Target, a bacterial DUF2203 domain-containing protein: MPIEHPAPRIFTLDEALSVFPRVTALTDHAVSAAAVVEAQLVAVKESAERRKELEAEYADVVRGWAQDVMRLGCEVKGLWLVDFDNGEGYYCWRYPEERLEYFHDYASGFTGRTKIA

Starting binder, a nanobody numbered sequentially along its chain: QVQLVESGGGSVQAGGSLRLSCAASGSISSIGAMGWFRQAPGKEREGVAALSRRNGATYYANSVKGRFTVSLDNAKNTVYLQMNSLKPEDTALYYCAALVASWRAFFDSILVSYWGQGTQVTVSA

This is the structural model for those sequences.
């Protein structure tokens, strides 16, 4: 059965911080799985069939991660980049940052983020 | 891991040309496609052009077809973006992108595995 994408939720900072450890755990696992597939892609030589399989596996790992994170109510804005909508913008985190400590308004995006005071 | 370093940005008058370069280093044999995104002030990052390292196939956003050409120098592991007939609307920060997955995922930014730091292109009227 395909997994339905839940609607994004609005987080207070406290709610985002309470969910954050689950986001980091999911992301750590997916990063590790993606790294294994990437290493296999580096090692594969002339097998177009095997390369195609590994590329599909990599994409599946990333999409599975995105689905898992979105199931928590978060939005995924790029590889290993997770946003928590707070009604005014996003609390913003990207692997391997240790803490959820950045914010950007809806217009600014990742590059315009600032530390949460 | 893979590092991407862009160069070639700058300022030019409308109608002019620029050539962007992106040198790739590190574990580049895992990379299936390379290309370019851009982000104008106040807009979302958008795909511009991509090239498959498997077969050389190219893909272009409609807004740049006929004006921009993406190419690859395999010996230098460098992808280029030749930008001709530049318009003020092309003003943006241009990012080199590399995908481990196939180039068909190019416009799905969650599958871009490595980004460059960006190079500014400014086109004055």
């Amino acid at each position: 059965m395909p997994i339905e994408h839940p609607a994004p939720r609005i987080f207070t900072l406290d709610e985002a911080l309470s969910v954050f450890p689950r986001v980091t755990a999911l992301t750590d696992h997916a990063v590790s799985a993606a790294a294994v597939v990437e290493a296999q892609l580096v090692a594969v030589k002339e097998s177009a069939e095997r390369r195609k399989e590994l590329e599909a596996e990599y994409a599946d790992v990333v999409r599975g991660w995105a689905q898992d994170v979105m199931r928590l109510g978060c939005e995924v804005k790029g590889l290993w980049l997770v946003d928590f909508d707070n009604g005014e913008g996003y609390y913003c985190w990207r692997y391997p940052e240790e803490r959820l400590e950045y914010f950007h308004d809806y217009a600014s995006g990742f590059t315009g983020r600032t530390k949460i005071a | 891991q893979v590092q991407l370093v862009e160069s070639g940005g700058g300022s030019v008058q409308a109608g002019g040309s620029l050539r962007l370069s992106c040198a790739a280093s590190g574990s580049i044999s895992s990379i299936g496609a390379m290309g370019w995104f851009r982000q104008a002030p106040g807009k979302e990052r958008e795909g511009v052009a991509a090239l498959s390292r498997r077969n050389g196939a190219t893909y272009y956003a409609n807004s740049v077809k006929g004006r921009f050409t993406v190419s690859l120098d395999n010996a230098k592991n460098t992808v280029y973006l030749q930008m001709n007939s530049l318009k003020p609307e092309d003003t943006a920060l241009y990012y080199c992108a590399a995908l481990v997955a196939s180039w068909r995922a190019f416009f799905d930014s969650i599958l871009v595995s490595y980004w460059g730091q960006g190079t500014q292109v400014t086109v004055s009227a």

The site centers on a helical face of the target, with acidic Glu38 and Glu55, basic Arg51 and Arg63, and the largely nonpolar Tyr58, Ala59 and Val62 beside a strand carrying Val76. The binder approaches mainly through CDR3. All structures and binding outcomes here are computed, not measured. Each variant makes replacements in the running best, initially the starting binder.

## Position 110

The binder's Ile110, in CDR3, rests against target Val76. Does p.Ile110Leu leave binding intact?

Yes, predicted binding is essentially untouched, and the starting binder stays the running best. Leucine meets target Val62, Trp65 and Ala66 instead, apparently trading one hydrophobic contact surface for another.

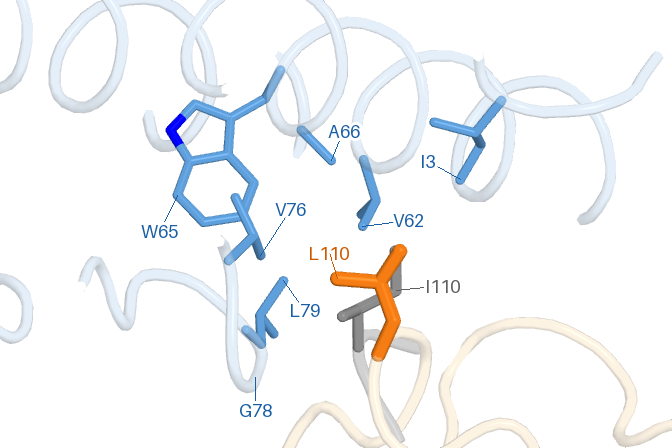
p.Ile110Leu near target Val62, Trp65 and Val76, with the old side chain gray, the new one orange and target residues blue. Each close-up shows one of several predicted models, with close polar atoms joined by dashes; the description keeps to bonds found in a majority of the models.

## Position 111

The binder's Leu111 lies against target Ala59, Val62 and Arg63. What happens to binding in the p.Leu111Thr variant?

It likely goes down, so leucine stays. No reliable pose emerges. Threonine is shorter and more polar, and probably covers this patch of helix poorly.

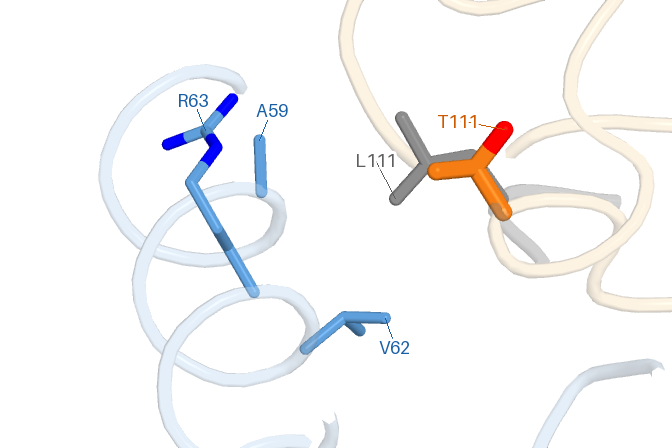
p.Leu111Thr with target Ala59, Val62 and Arg63.

## Positions 113 and 114

In CDR3, Ser113 hydrogen-bonds to target Tyr58, and Tyr114 to target Glu38. Assess whether p.Ser113Met with p.Tyr114Arg damages binding.

It does; predicted binding suffers badly, and the pair is dropped. The binder cannot be placed with confidence. Losing the hydroxyl groups may be the cause, though arginine could in principle pair with glutamate, and the replacements cannot be judged separately.

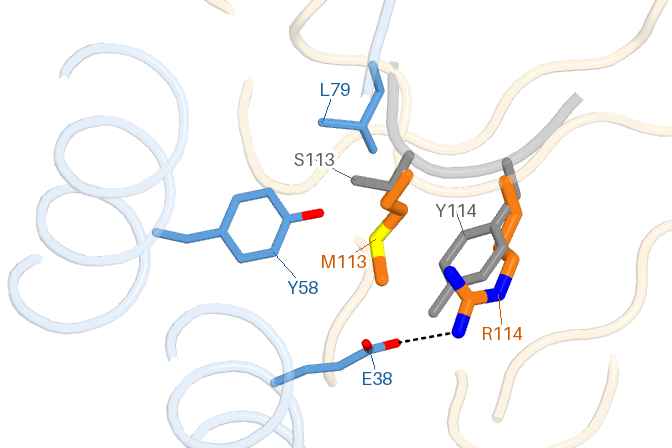
p.Ser113Met and p.Tyr114Arg with target Glu38, Tyr58 and Leu79.

## Position 111 again

The binder's Leu111 still covers target Ala59, Val62 and Arg63. Does p.Leu111Trp make a better or a worse binder?

A far better one, by prediction, and it becomes the running best. Tryptophan keeps target Ala59 and Val62 and reaches Ile3, its broad ring plausibly burying more nonpolar surface. Elsewhere, binder Ser29 and Ser109 gain hydrogen bonds to the backbone of target Val42 and Lys77, respectively, and binder Ile110 meets target Trp65.

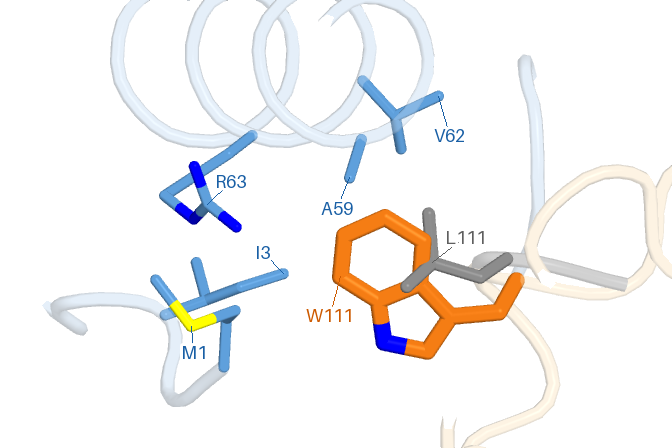
p.Leu111Trp with target Ile3, Ala59, Val62 and Arg63.

## Serine at 111

The binder's Trp111 now spans target Ile3, Ala59 and Val62. How does the p.Trp111Ser variant stack up against the running best?

Far behind it in predicted binding, so tryptophan stays. Serine makes no lasting contact, and the bond from binder Ser29 to target Val42 disappears. As with threonine, a small polar side chain seems to leave the patch uncovered.

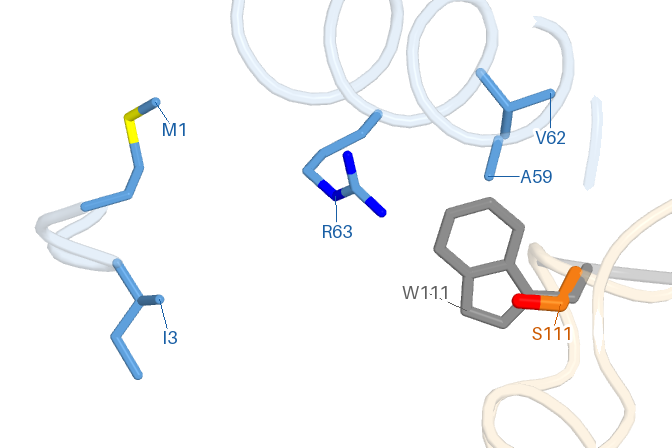
p.Trp111Ser with target Ile3, Ala59 and Val62.

## Positions 100 and 110

In CDR3, Val100 sits against target Glu38 and Tyr58, while Ile110 nestles among target Ile3, Val62, Trp65 and Val76. Does p.Val100Pro with p.Ile110Gly leave binding intact?

No, predicted binding is severely impaired, and neither is kept. There is no dependable pose to inspect. Glycine removes a hydrophobic side chain and proline constrains the backbone, so either could be responsible.

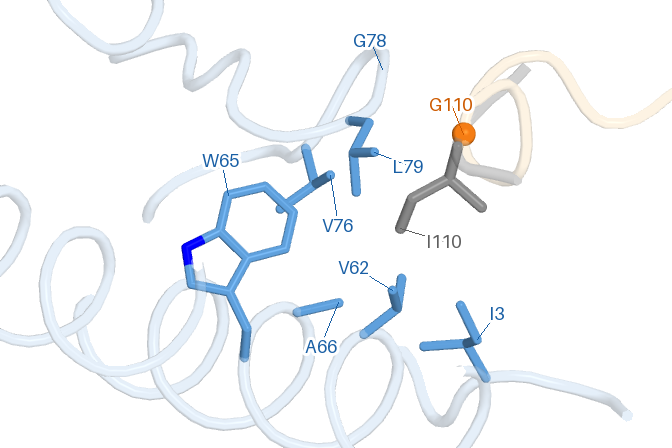
p.Ile110Gly, overlaid on the earlier pose, with target Ile3, Val62, Trp65 and Val76.

## Positions 29, 109, 111 and 113

Ser29, in CDR1, hydrogen-bonds to target Val42 and Arg51. In CDR3, Ser109 bonds to target Lys77, Ser113 bonds to Tyr58, and Trp111 covers Ile3, Ala59 and Val62. What happens to binding with p.Ser29Thr, p.Ser109Lys, p.Trp111Tyr and p.Ser113Thr?

It likely goes down, and the set is discarded. Thr113 keeps its bond and adds target Leu79, but Thr29 loses target Val42, Lys109 only grazes the target, and Tyr111 misses target Ile3. These losses may add up, with no single culprit identifiable.

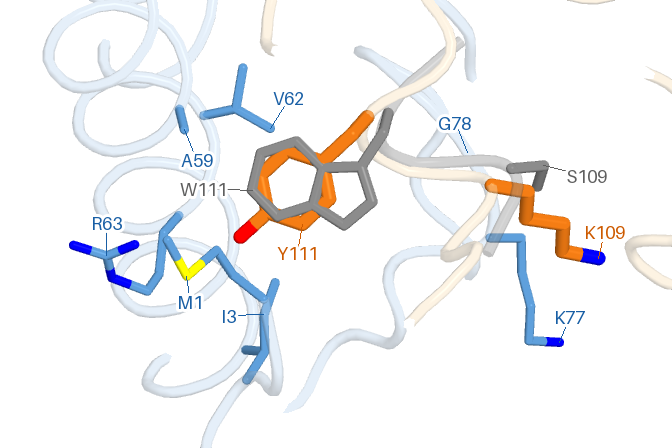
p.Trp111Tyr and p.Ser109Lys with target Ile3, Ala59, Val62 and Lys77.

## Positions 110 and 114

The binder's Ile110 occupies the hollow around target Val62 and Trp65, and its Tyr114 both touches and hydrogen-bonds to target Glu38. Assess whether p.Ile110Pro with p.Tyr114Gln damages binding.

It does; binding is expected to suffer greatly, and the running best stands. The placement is uncertain. Proline may distort the loop, while glutamine can hydrogen-bond but lacks tyrosine's flat ring.

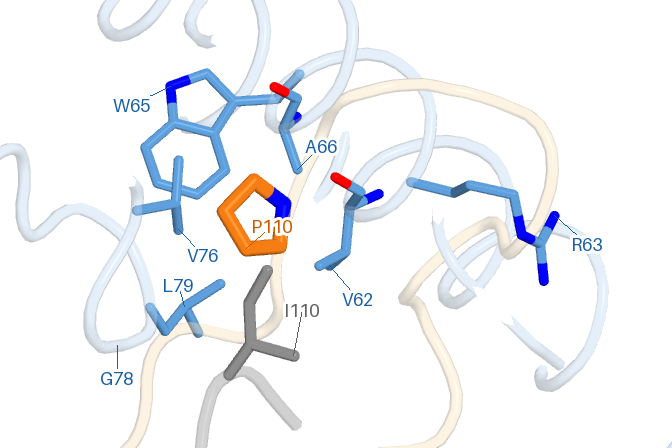
p.Ile110Pro, overlaid on the earlier pose, with target Val62, Trp65 and Val76.

## Positions 100, 101, 103 and 110

Within CDR3, Val100 contacts target Glu38 and Tyr58, Ala101 brushes Glu55, Trp103 brushes Ala59, and Ile110 fills the hollow by Val62. Do p.Val100Pro, p.Ala101Leu, p.Trp103Ser and p.Ile110Pro make a better or a worse binder?

A much worse one, as modelled, so none is retained. No convincing complex forms in the prediction. Two new prolines could reshape CDR3, although the other replacements may contribute.

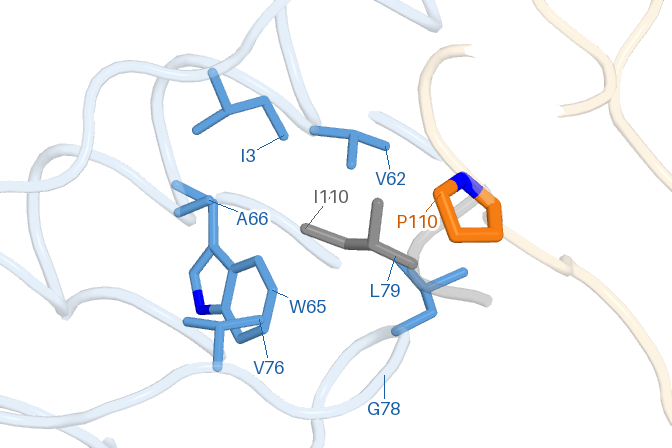
p.Ile110Pro, superposed on the earlier pose, with target Ile3, Val62, Trp65 and Val76.

## Positions 54, 101, 102 and 110

Arg54, in CDR2, forms a salt bridge with target Glu55 but also presses against the like-charged Arg51. Binder Ala101 skims target Glu55, Ser102 hydrogen-bonds to it, and Ile110 sits in its hollow. How does a variant with p.Arg54Tyr, p.Ala101Val, p.Ser102Asn and p.Ile110Gln stack up?

Far behind the running best in predicted binding, and it is set aside. Its pose is unresolved. A polar glutamine in the hydrophobic hollow is one plausible cause, but it is not tested alone.

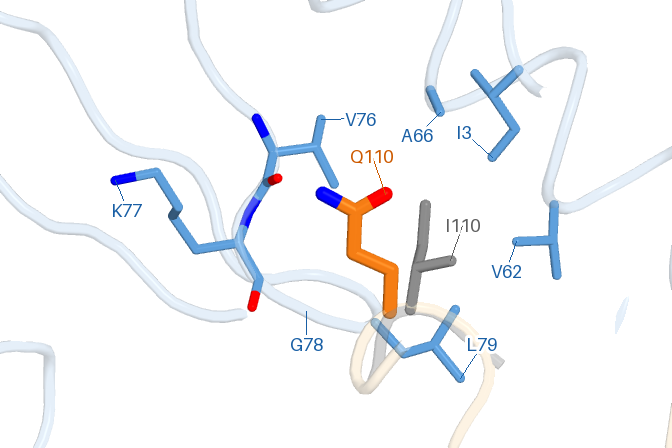
p.Ile110Gln, overlaid on the earlier pose, with target Ile3, Val62 and Val76.

## Positions 101 and 110

The binder's Ala101 just reaches target Glu55, and its Ile110 contacts target Ile3, Val62, Trp65 and Val76. Does p.Ala101Val with p.Ile110Leu leave binding intact?

Yes, and predicted binding improves, making this the running best. Val101 lightly touches target Glu55, Tyr58 and Ala59, while Leu110 holds only Val62. Binder Ser29 and Ser30 lose hydrogen bonds to target Val42 and Glu38, respectively. The contacts do not explain the gain.

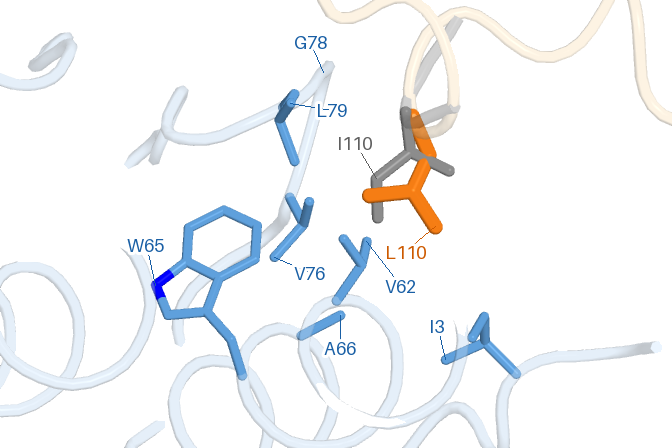
p.Ile110Leu with target Ile3, Val62, Trp65 and Val76.

## Position 99

The binder's Leu99, early in CDR3, has no persistent contact with the target. What happens to binding in the p.Leu99Gly variant?

It likely falls sharply, so leucine is kept. Glycine makes no steady contact either, but the pose shifts and binder Trp111 loses the contact it had regained with target Arg63. In this version of the loop, leucine may support the binding conformation indirectly.

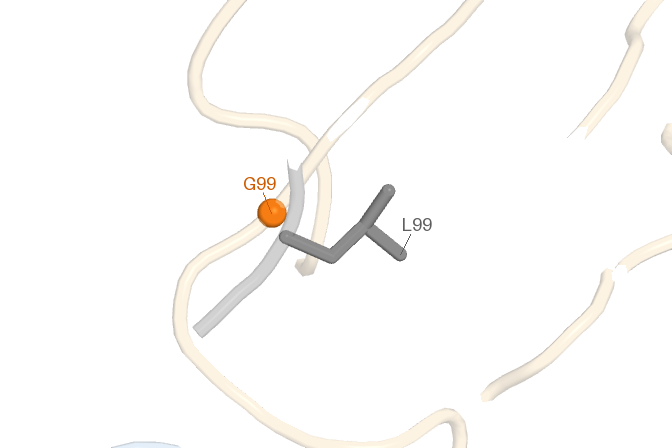
p.Leu99Gly, with no target residue near enough to be drawn.

## Positions 29, 102, 111 and 113

Binder Ser29, Ser102 and Ser113 hydrogen-bond to target Arg51, Glu55 and Tyr58, respectively, and Trp111 covers target Ala59, Val62 and Arg63. Assess whether p.Ser29Val, p.Ser102Thr, p.Trp111Ile and p.Ser113Thr damage binding.

They do; computed binding suffers heavily, and all are dropped. No trustworthy pose is found. Losing tryptophan's ring is a reasonable suspect, given the other results at 111, but it is not isolated here.

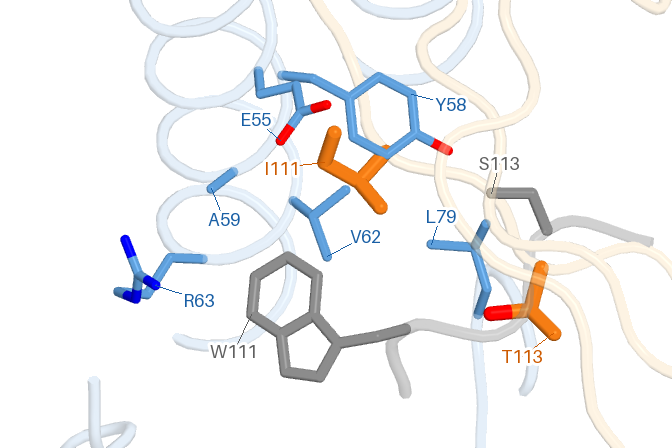
p.Trp111Ile and p.Ser113Thr, overlaid on the earlier pose, with target Tyr58, Ala59, Val62 and Arg63.

## Positions 110 and 111

The binder's Leu110 touches target Val62, and its Trp111 lies across target Ala59, Val62 and Arg63. Do p.Leu110Ile and p.Trp111Leu make a better or a worse binder?

A far worse one, according to the prediction, so both are rejected. Ile110 adds target Val76 and binder Ser30 regains target Glu38, but Leu111 reaches only Ala59 and Val62. Since the two residues at 110 performed comparably in the starting binder, the smaller side chain at 111 is the likelier cause.

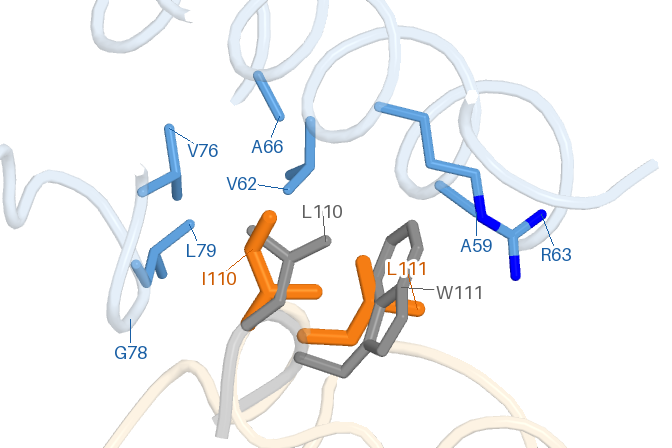
p.Leu110Ile and p.Trp111Leu with target Ala59, Val62, Arg63 and Val76.

## Leu110 and Tyr114

Binder Leu110 rests on target Val62, and binder Tyr114 hydrogen-bonds to target Glu38. How does a variant with p.Leu110Met and p.Tyr114Leu stack up?

Far behind in expected binding, leaving the running best unchanged. The complex cannot be modelled confidently. Methionine preserves hydrophobicity, whereas leucine cannot replace tyrosine's hydrogen bond, so suspicion leans toward position 114.

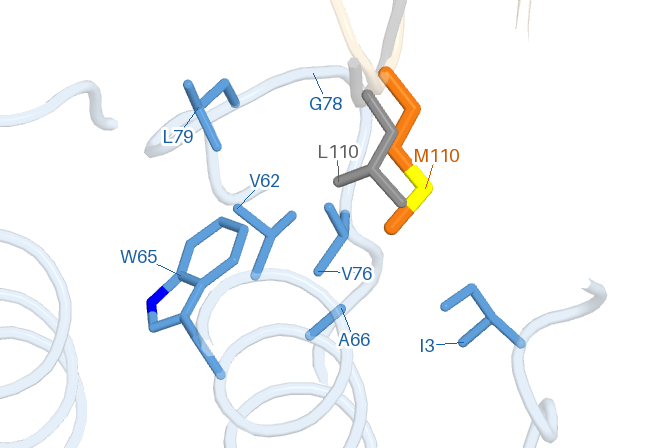
p.Leu110Met, overlaid on the earlier pose, with target Val62, Trp65 and Val76.

## Positions 54, 99, 101 and 102

Binder Arg54 now only skims target Glu55, and Leu99 has no steady contact. Binder Val101 grazes target Glu55, Tyr58 and Ala59, while Ser102 hydrogen-bonds to Glu55. Do p.Arg54Lys, p.Leu99Gly, p.Val101Ala and p.Ser102Asn leave binding intact?

Yes, and they improve it in the prediction, so all are carried forward. Lys54 and Gly99 make no stable contact, Ala101 settles against target Glu55, and Asn102 gives up that residue to brush Arg63. Binder Ser30 and Tyr114 engage target Glu38 more fully, which may help. No replacement earns individual credit, and the cost of Gly99 appears to depend on its sequence context.

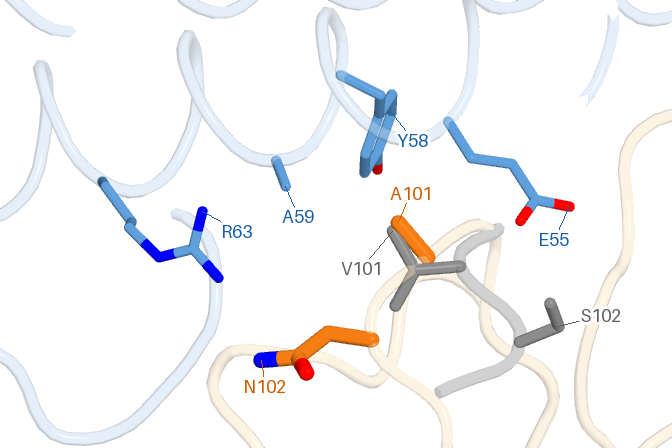
p.Val101Ala and p.Ser102Asn with target Glu55, Tyr58, Ala59 and Arg63.

## What the predictions favor

The overall best carries p.Arg54Lys, p.Leu99Gly, p.Ser102Asn, p.Ile110Leu and p.Leu111Trp. Its interface is confidently modelled, and its predicted binding is far better than the starting binder's.

Its sequence: QVQLVESGGGSVQAGGSLRLSCAASGSISSIGAMGWFRQAPGKEREGVAALSRKNGATYYANSVKGRFTVSLDNAKNTVYLQMNSLKPEDTALYYCAAGVANWRAFFDSLWVSYWGQGTQVTVSA

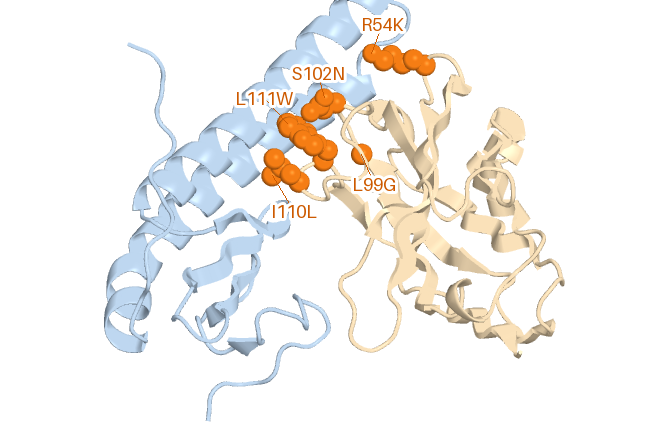
The final complex, with the target pale blue, the binder pale orange and side chains that differ from the start as orange spheres.

The predictions most clearly favor a large aromatic side chain at binder position 111, specifically tryptophan, over target Ala59, Val62 and Arg63. Beside it, position 110 suits a branched hydrophobic residue, leucine or isoleucine, near target Val62 and Trp65.

Around this core, the favored design places hydroxyl-bearing residues at polar partners: binder Ser30 and Tyr114 at target Glu38, Ser113 at Tyr58, and Ser109 at the Lys77 backbone. Binder Val100 and Ala101 fit compactly against the target helices, and framework Gln39 hydrogen-bonds to target Thr111. None of these is tested by a lone replacement, so their importance is less certain.

The predictions argue against small polar residues at 111. More tentatively, they disfavor proline at 100, glycine, proline or glutamine at 110, and loss of Tyr114, all tried only in combinations. Even a position with no target contact, such as 99, is best judged together with the rest of its loop.